# Tuning a nanobody against a DUF3892 domain-containing protein

The target, a DUF3892 domain-containing protein from Chloroflexota: MGTKKLDGLVEAVRYGPDGDIVAVRMYERRGPTYSDSKIISREELVKRLKKGQTIVAGERKMYLASTFQVRFPIRLAGEKGREKLVTTQETPPPHDQLDGVPVF

The starting nanobody, numbered sequentially along its chain: QVQLQESGGGLVQAGGSLRLSCAASERTDSIYLMGWFRQAPGREREFLAQISWGDGSPYYAESVKDRTTISRDNAKNTVYLEMNNLNADDTGIYFCAAWVRTGRRPARGYQYWGQGTQVTVSS

Every structure and binding outcome here is a computational prediction, and none comes from an experiment.

## Tyrosines facing the target's P17

The binder's Y59, in CDR2, rests against the target's P17 and V22, so what happens with Y59R? Predicted affinity falls sharply, and the model finds no reliable binding arrangement. Proline and valine offer a nonpolar surface, which probably suits an aromatic ring much better than a flexible, charged side chain.

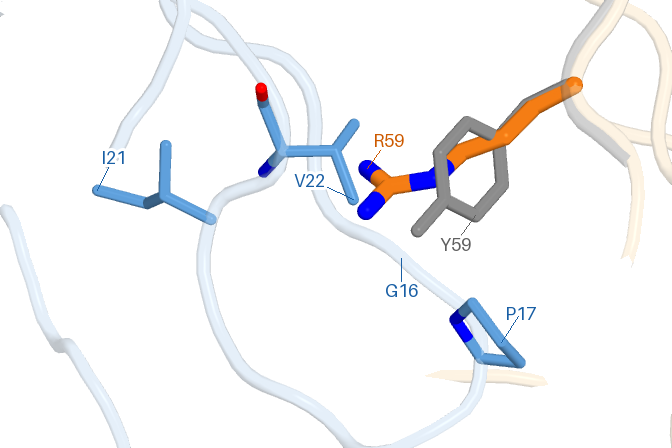
Y59R laid onto the parent's pose near the target's G16, P17, I21 and V22, with the old side chain gray, the new one orange and target residues blue. In every panel, a dashed line is a polar contact in that particular model; the discussion ignores those that don't recur across predictions.

Can leucine stand in for the binder's Y110, a CDR3 residue that also lies against the target's P17? Y110L brings a large predicted loss, again without a trustworthy pose. Hydrophobicity alone seems insufficient here. The flat ring may fit the proline better, or it may help hold CDR3 in shape.

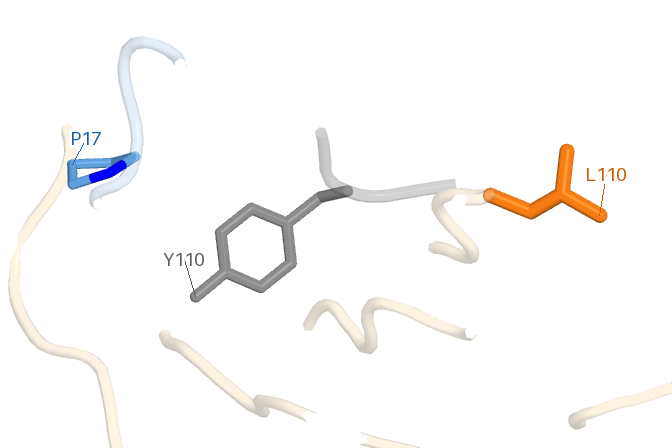
Y110L laid onto the parent's pose beside the target's P17.

What if Y59G removes the binder side chain that covers the target's P17 and V22? Predicted affinity falls, though less than with arginine, and the placement of the binder becomes uncertain. Both substitutions give up the ring, which suggests that its packing matters. The starting design remains the parent sequence.

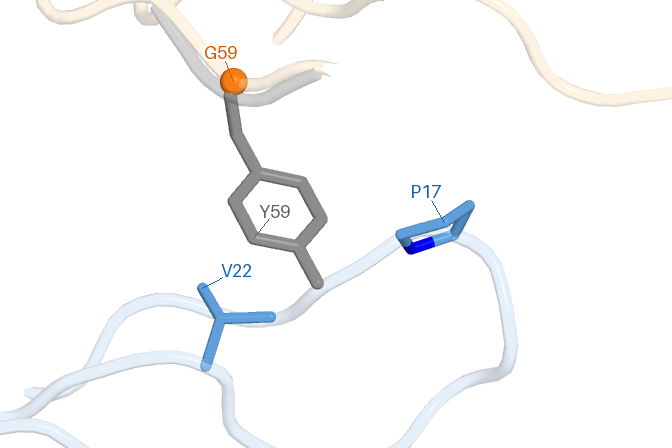
Y59G laid onto the parent's pose near the target's P17 and V22.

## CDR3 and CDR1 around the target's Y15 and its tail

The binder's R108, in CDR3, only grazes the target's Q97 and D99. Does R108F make a difference? Predicted affinity holds about level. The phenylalanine finds no lasting partner, and the binder's R104 comes away from the target's P102. One large, loosely engaged side chain has apparently replaced another.

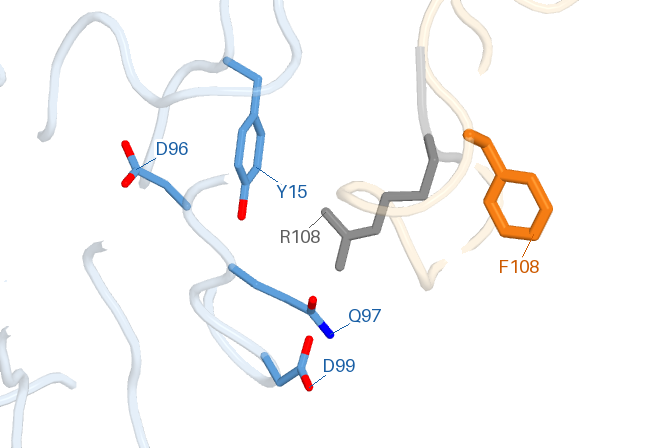
R108F with the target's Y15, D96, Q97 and D99.

How does R108S fare in place of that same glancing contact? It gives a predicted gain and becomes the parent sequence. The serine hydrogen bonds to the target's H95, and the whole pose shifts. The binder's L33 now meets the target's V103, its framework F37 meets P17, and its S52 bonds to the backbone of V103.

In exchange, the binder's Y32 loses its hydrogen bonds to the target's Y15 and F104 backbone, and its D55 loses a salt bridge to R14. Since phenylalanine also removed the charge without helping, the likely benefit is a small, polar side chain that lets the binder settle differently.

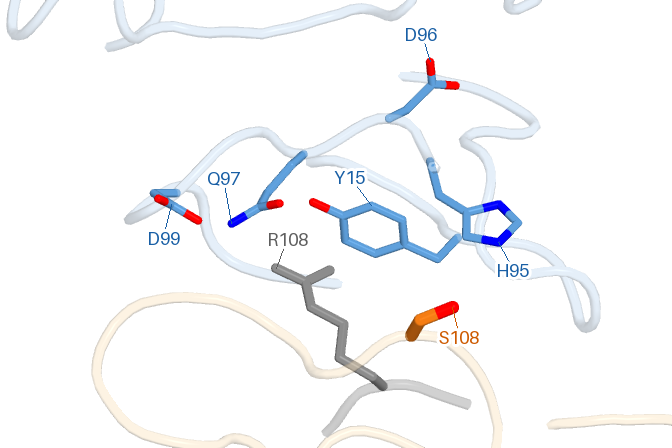
R108S with the target's Y15, H95, D96, Q97 and D99.

Nearby in CDR3, the binder's P106 sits against the target's Y15. What does P106T do? There is no appreciable predicted change. Threonine keeps the Y15 contact and adds a backbone hydrogen bond to the target's D99, while the binder's S108 lets go of H95. The two changes may offset each other, and proline stays.

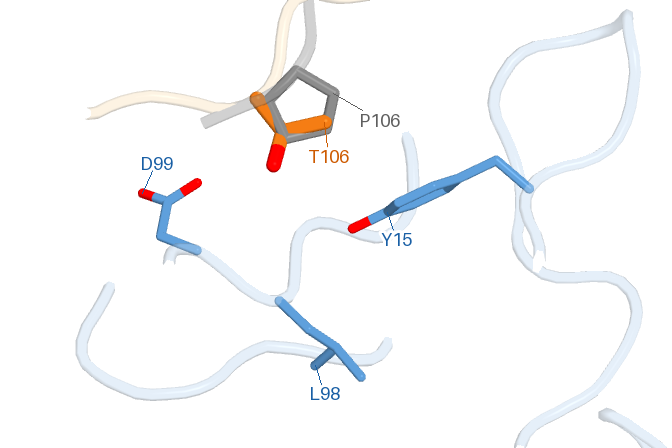
P106T with the target's Y15, L98 and D99.

In CDR1, the binder's Y32 now leans on the target's V103. What follows when Y32F takes away its hydroxyl? Predicted affinity is essentially unchanged, so the parent keeps tyrosine. The ring still touches V103, and the binder's R105 gains a salt bridge to the target's D99. The hydroxyl appears dispensable, consistent with its hydrogen bonds having vanished when the pose shifted.

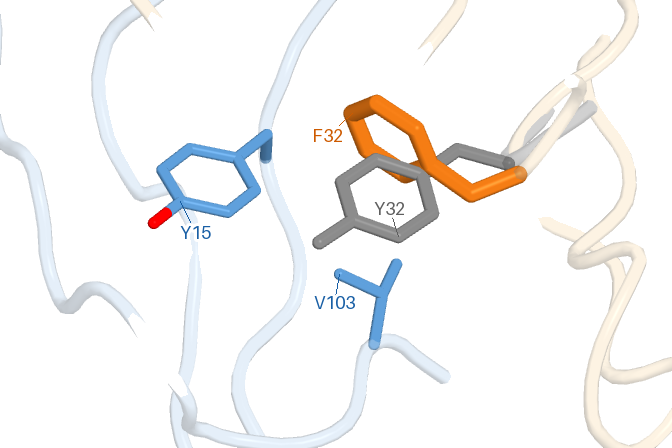
Y32F with the target's Y15 and V103.

What about P106R, which puts a long, charged side chain where the binder's proline touches the target's Y15? The result is a predicted loss. Arginine keeps that contact and hydrogen bonds to the target's backbone at G19 and D96, and the binder's Y59 gains contact with P17. However, the binder's S52 and S108 lose their bonds to V103 and H95. With threonine tolerated, arginine's size or charge is a likelier problem than the absence of proline.

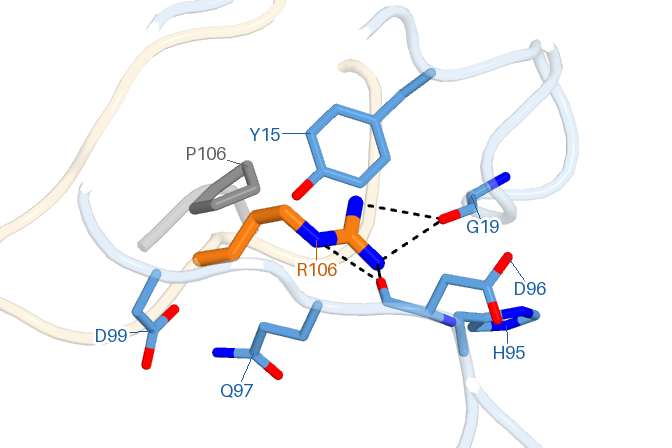
P106R with the target's Y15, G19, H95, D96, Q97 and D99.

## CDR1 and CDR2 at the target's V103 and F104

The binder's D55, in CDR2, lies against the target's terminal F104. Does the extra methylene of D55E matter? Predicted affinity rises, and this substitution is carried forward. Glutamate keeps the F104 contact and forms a salt bridge with the target's R25, probably because it reaches farther than aspartate. The gain comes even though the binder's S52 and S108 lose their hydrogen bonds to V103 and H95, and its Y110 leaves P17.

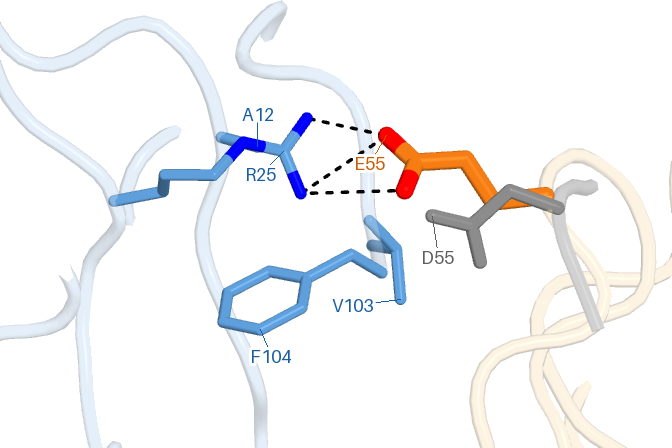
D55E with the target's A12, R25, V103 and F104.

Back in CDR1, how does Y32L compare with the tyrosine that touches the target's V103? It yields a predicted gain, and leucine joins the parent sequence. The V103 contact persists, while the new contacts appear in CDR3. The binder's R104 presses against the target's G100, and its R105 both packs and forms a salt bridge with D99. A smaller, branched side chain may nestle against the valine in a way that lets CDR3 come closer.

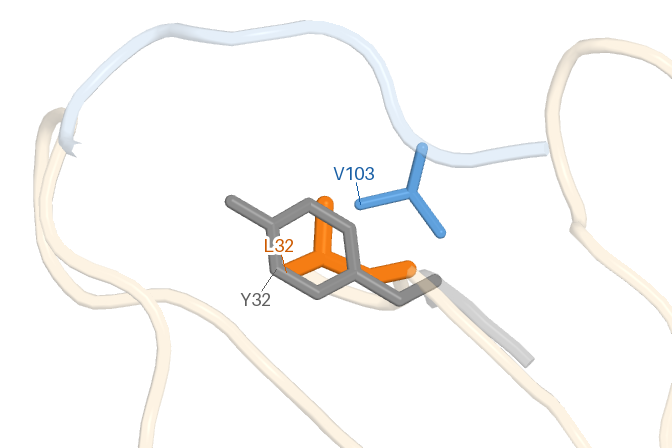
Y32L beside the target's V103.

The neighboring binder residue, L33, also contacts the target's V103, so what comes of L33S? Predicted affinity falls. Serine hardly reaches the valine, the binder's R104 loses both its packing and its backbone hydrogen bond with G100, and its R105 stops packing against D99. Nonpolar bulk at position 33 seems to help seat this whole stretch of the target.

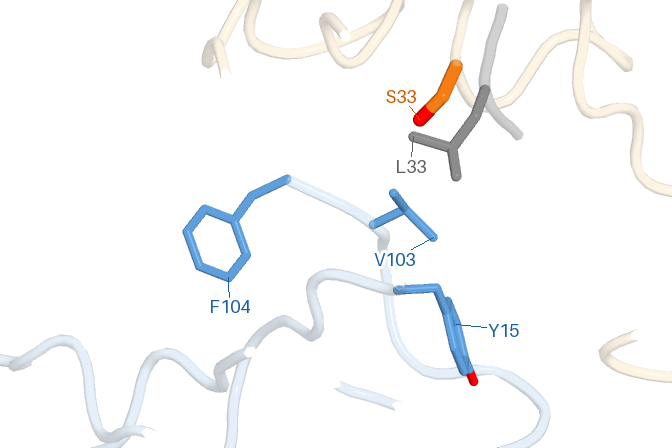
L33S with the target's Y15, V103 and F104.

The binder's S52, in CDR2, is tucked against the target's V103 and F104. What happens when S52Y places a ring there? A large predicted loss follows, and no dependable pose emerges. Although these neighbors are hydrophobic, the serine probably fills what little space there is.

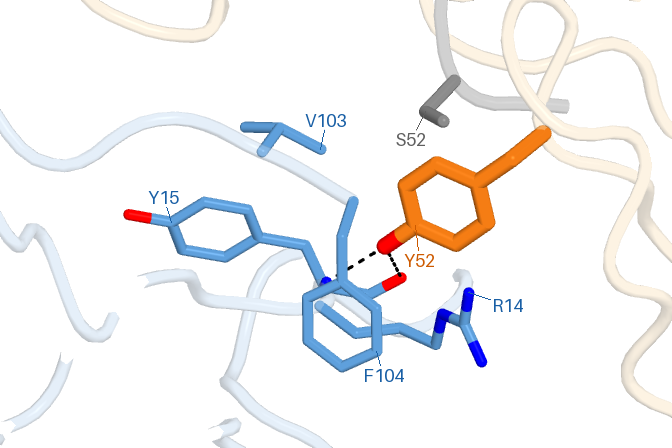
S52Y with the target's R14, Y15, V103 and F104.

## CDR3 along the target's Y15 and G100

The binder's W99 lies over the target's Y15 and G19. How does the smaller side chain of W99L perform? Predicted affinity stays about the same. Leucine makes no consistent target contact, but the binder's L33 picks up Y15, its R104 meets the target's D99, and its Y110 returns to P17. These contacts may make up for the missing ring. The parent retains tryptophan.

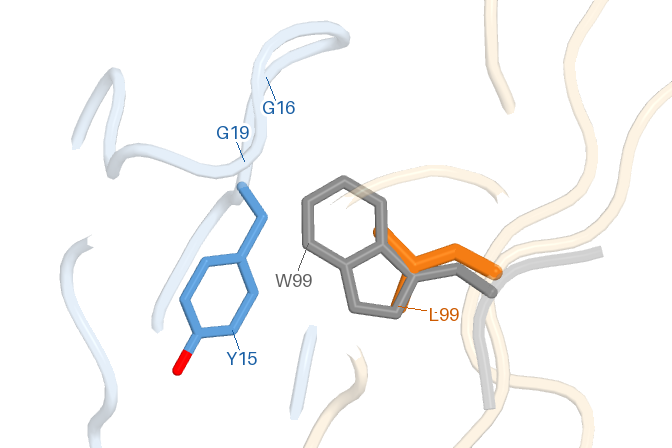
W99L with the target's Y15, G16 and G19.

The binder's R104 touches the target's F72 and G100, and shares a backbone hydrogen bond with G100. Does R104K alter the picture? The prediction hardly moves, and arginine is kept. Lysine preserves both interactions with G100 but not the F72 contact, which therefore seems to contribute little.

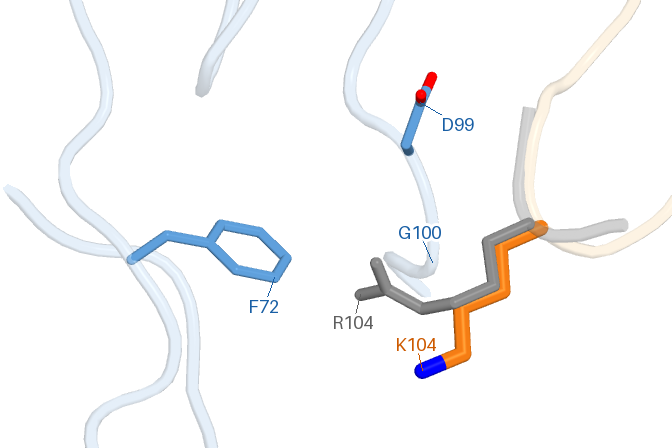
R104K with the target's F72, D99 and G100.

## The target's C-terminal stretch, G100 to F104

In CDR2, the binder's S57 rests on the target's F104. What is the effect of S57G? Predicted affinity drops steeply. Glycine only brushes the target's R14 and F104. The binder's S52 also comes off V103, its E55 comes off F104, and its R104 loses the backbone bond to G100. Removing even this small side chain may both open a gap and loosen the loop.

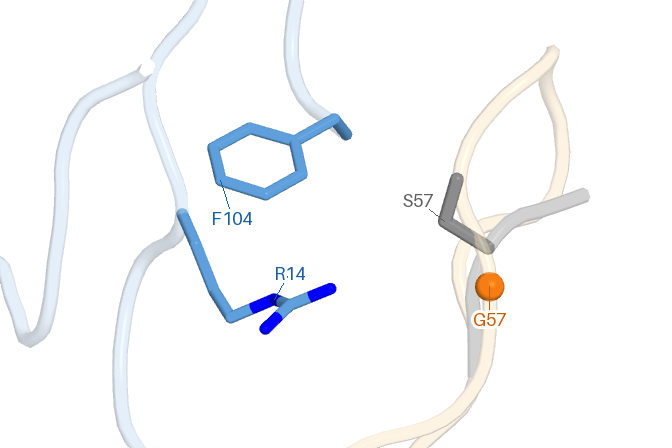
S57G with the target's R14 and F104.

How does S52N, a modest step up in size, fare where the binder's serine meets the target's V103 and F104? The predicted loss is large. Asparagine hydrogen bonds to the backbone of both residues and still touches F104, but the binder's L32 loses V103 and its R104 no longer packs against G100. The larger side chain may displace the target's tail, costing more than the new bonds return.

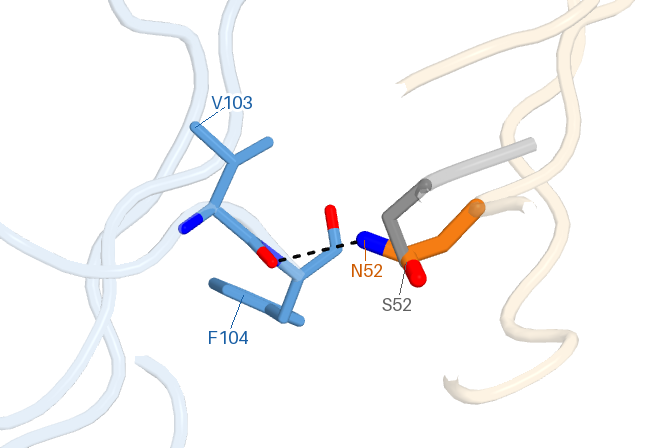
S52N with the target's V103 and F104.

With the binder's L32 against the target's V103, what does L32F do? Predicted affinity falls. Phenylalanine still touches V103, but the binder's R104 loses its packing with G100, and its R105 loses packing with Q97 and D99. This largely undoes what leucine brought and fits the earlier tie between tyrosine and phenylalanine: either ring seems to keep CDR3 from sitting closely.

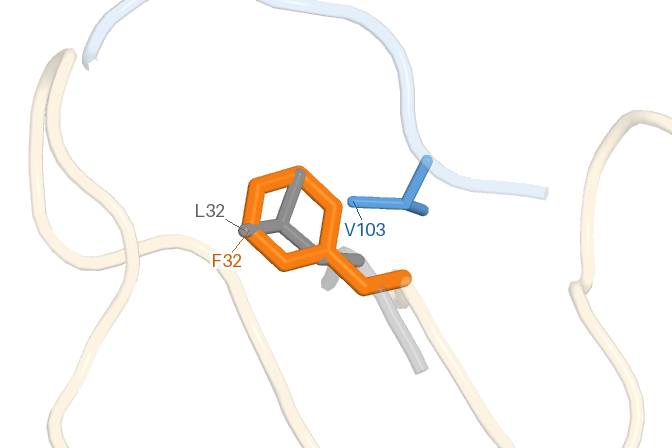
L32F beside the target's V103.

Would S52F, a ring with no hydroxyl, behave differently from the binder serine that contacts the target's V103 and F104? Predicted affinity falls sharply, with no credible pose. Tyrosine, asparagine and phenylalanine differ in polarity but are all larger than serine, so crowding is the simplest shared explanation.

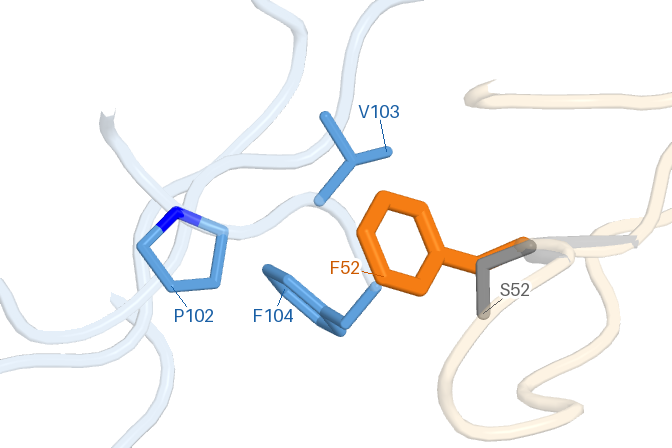
S52F laid onto the parent's pose near the target's P102, V103 and F104.

The binder's R104 contacts the target's F72 and holds G100 through packing and a backbone bond, so what happens when R104L removes its charge? Predicted affinity is about level, and the parent stands. Leucine keeps the backbone bond and lies against the target's D99 and G100. With lysine also tolerated, this position appears to work mainly through its backbone and the nonpolar part of its side chain.

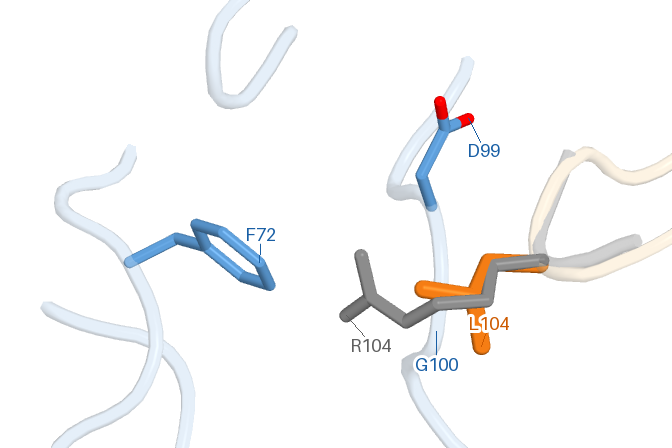
R104L with the target's F72, D99 and G100.

## The interface as a whole

The best design carries Y32L, D55E and R108S. It has a confidently modelled interface and a large predicted gain over the starting nanobody.

Its sequence: QVQLQESGGGLVQAGGSLRLSCAASERTDSILLMGWFRQAPGREREFLAQISWGEGSPYYAESVKDRTTISRDNAKNTVYLEMNNLNADDTGIYFCAAWVRTGRRPASGYQYWGQGTQVTVSS

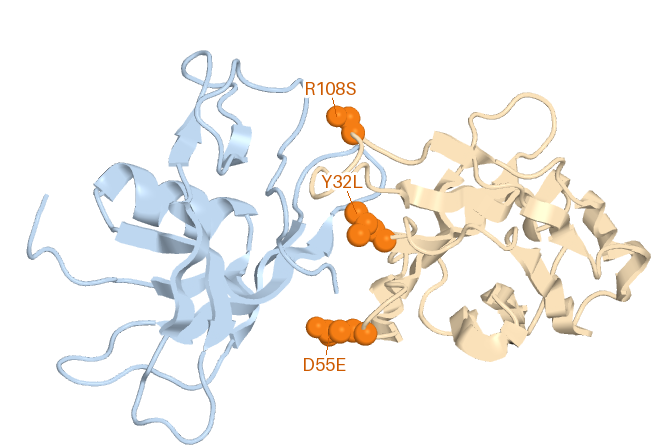
The final complex, with the target pale blue, the binder pale orange and the side chains that differ from the start as orange spheres.

The predictions favor a close fit around the target's V103 and F104. On the binder, that means leucine rather than a ring at 32, nonpolar bulk at 33, and serines at 52 and 57. Larger residues at 52 and glycine at 57 bring large predicted losses. At 55, glutamate is preferred to aspartate and reaches the target's R25.

Around the target's R14, P17 and V22, the predictions favor keeping the binder's tyrosines at 59 and 110, although Y110 was tested only in the starting pose and has no steady target contact in the final one. The binder's F37 and F47 cover P17, and its Q50 bonds to the backbone of Y15, but none of these was varied.

In CDR3, the predictions favor serine at 108 and a compact residue at 106, where arginine is best avoided. Position 99 tolerates leucine, and 104 accepts lysine or leucine, each keeping the backbone bond to the target's G100. The binder's R105, also never varied, forms salt bridges with the target's E90 and D99. Overall, the predictions favor side chains sized to keep the target's tail seated, and extra hydrogen bonds do not appear to compensate for disturbing that fit.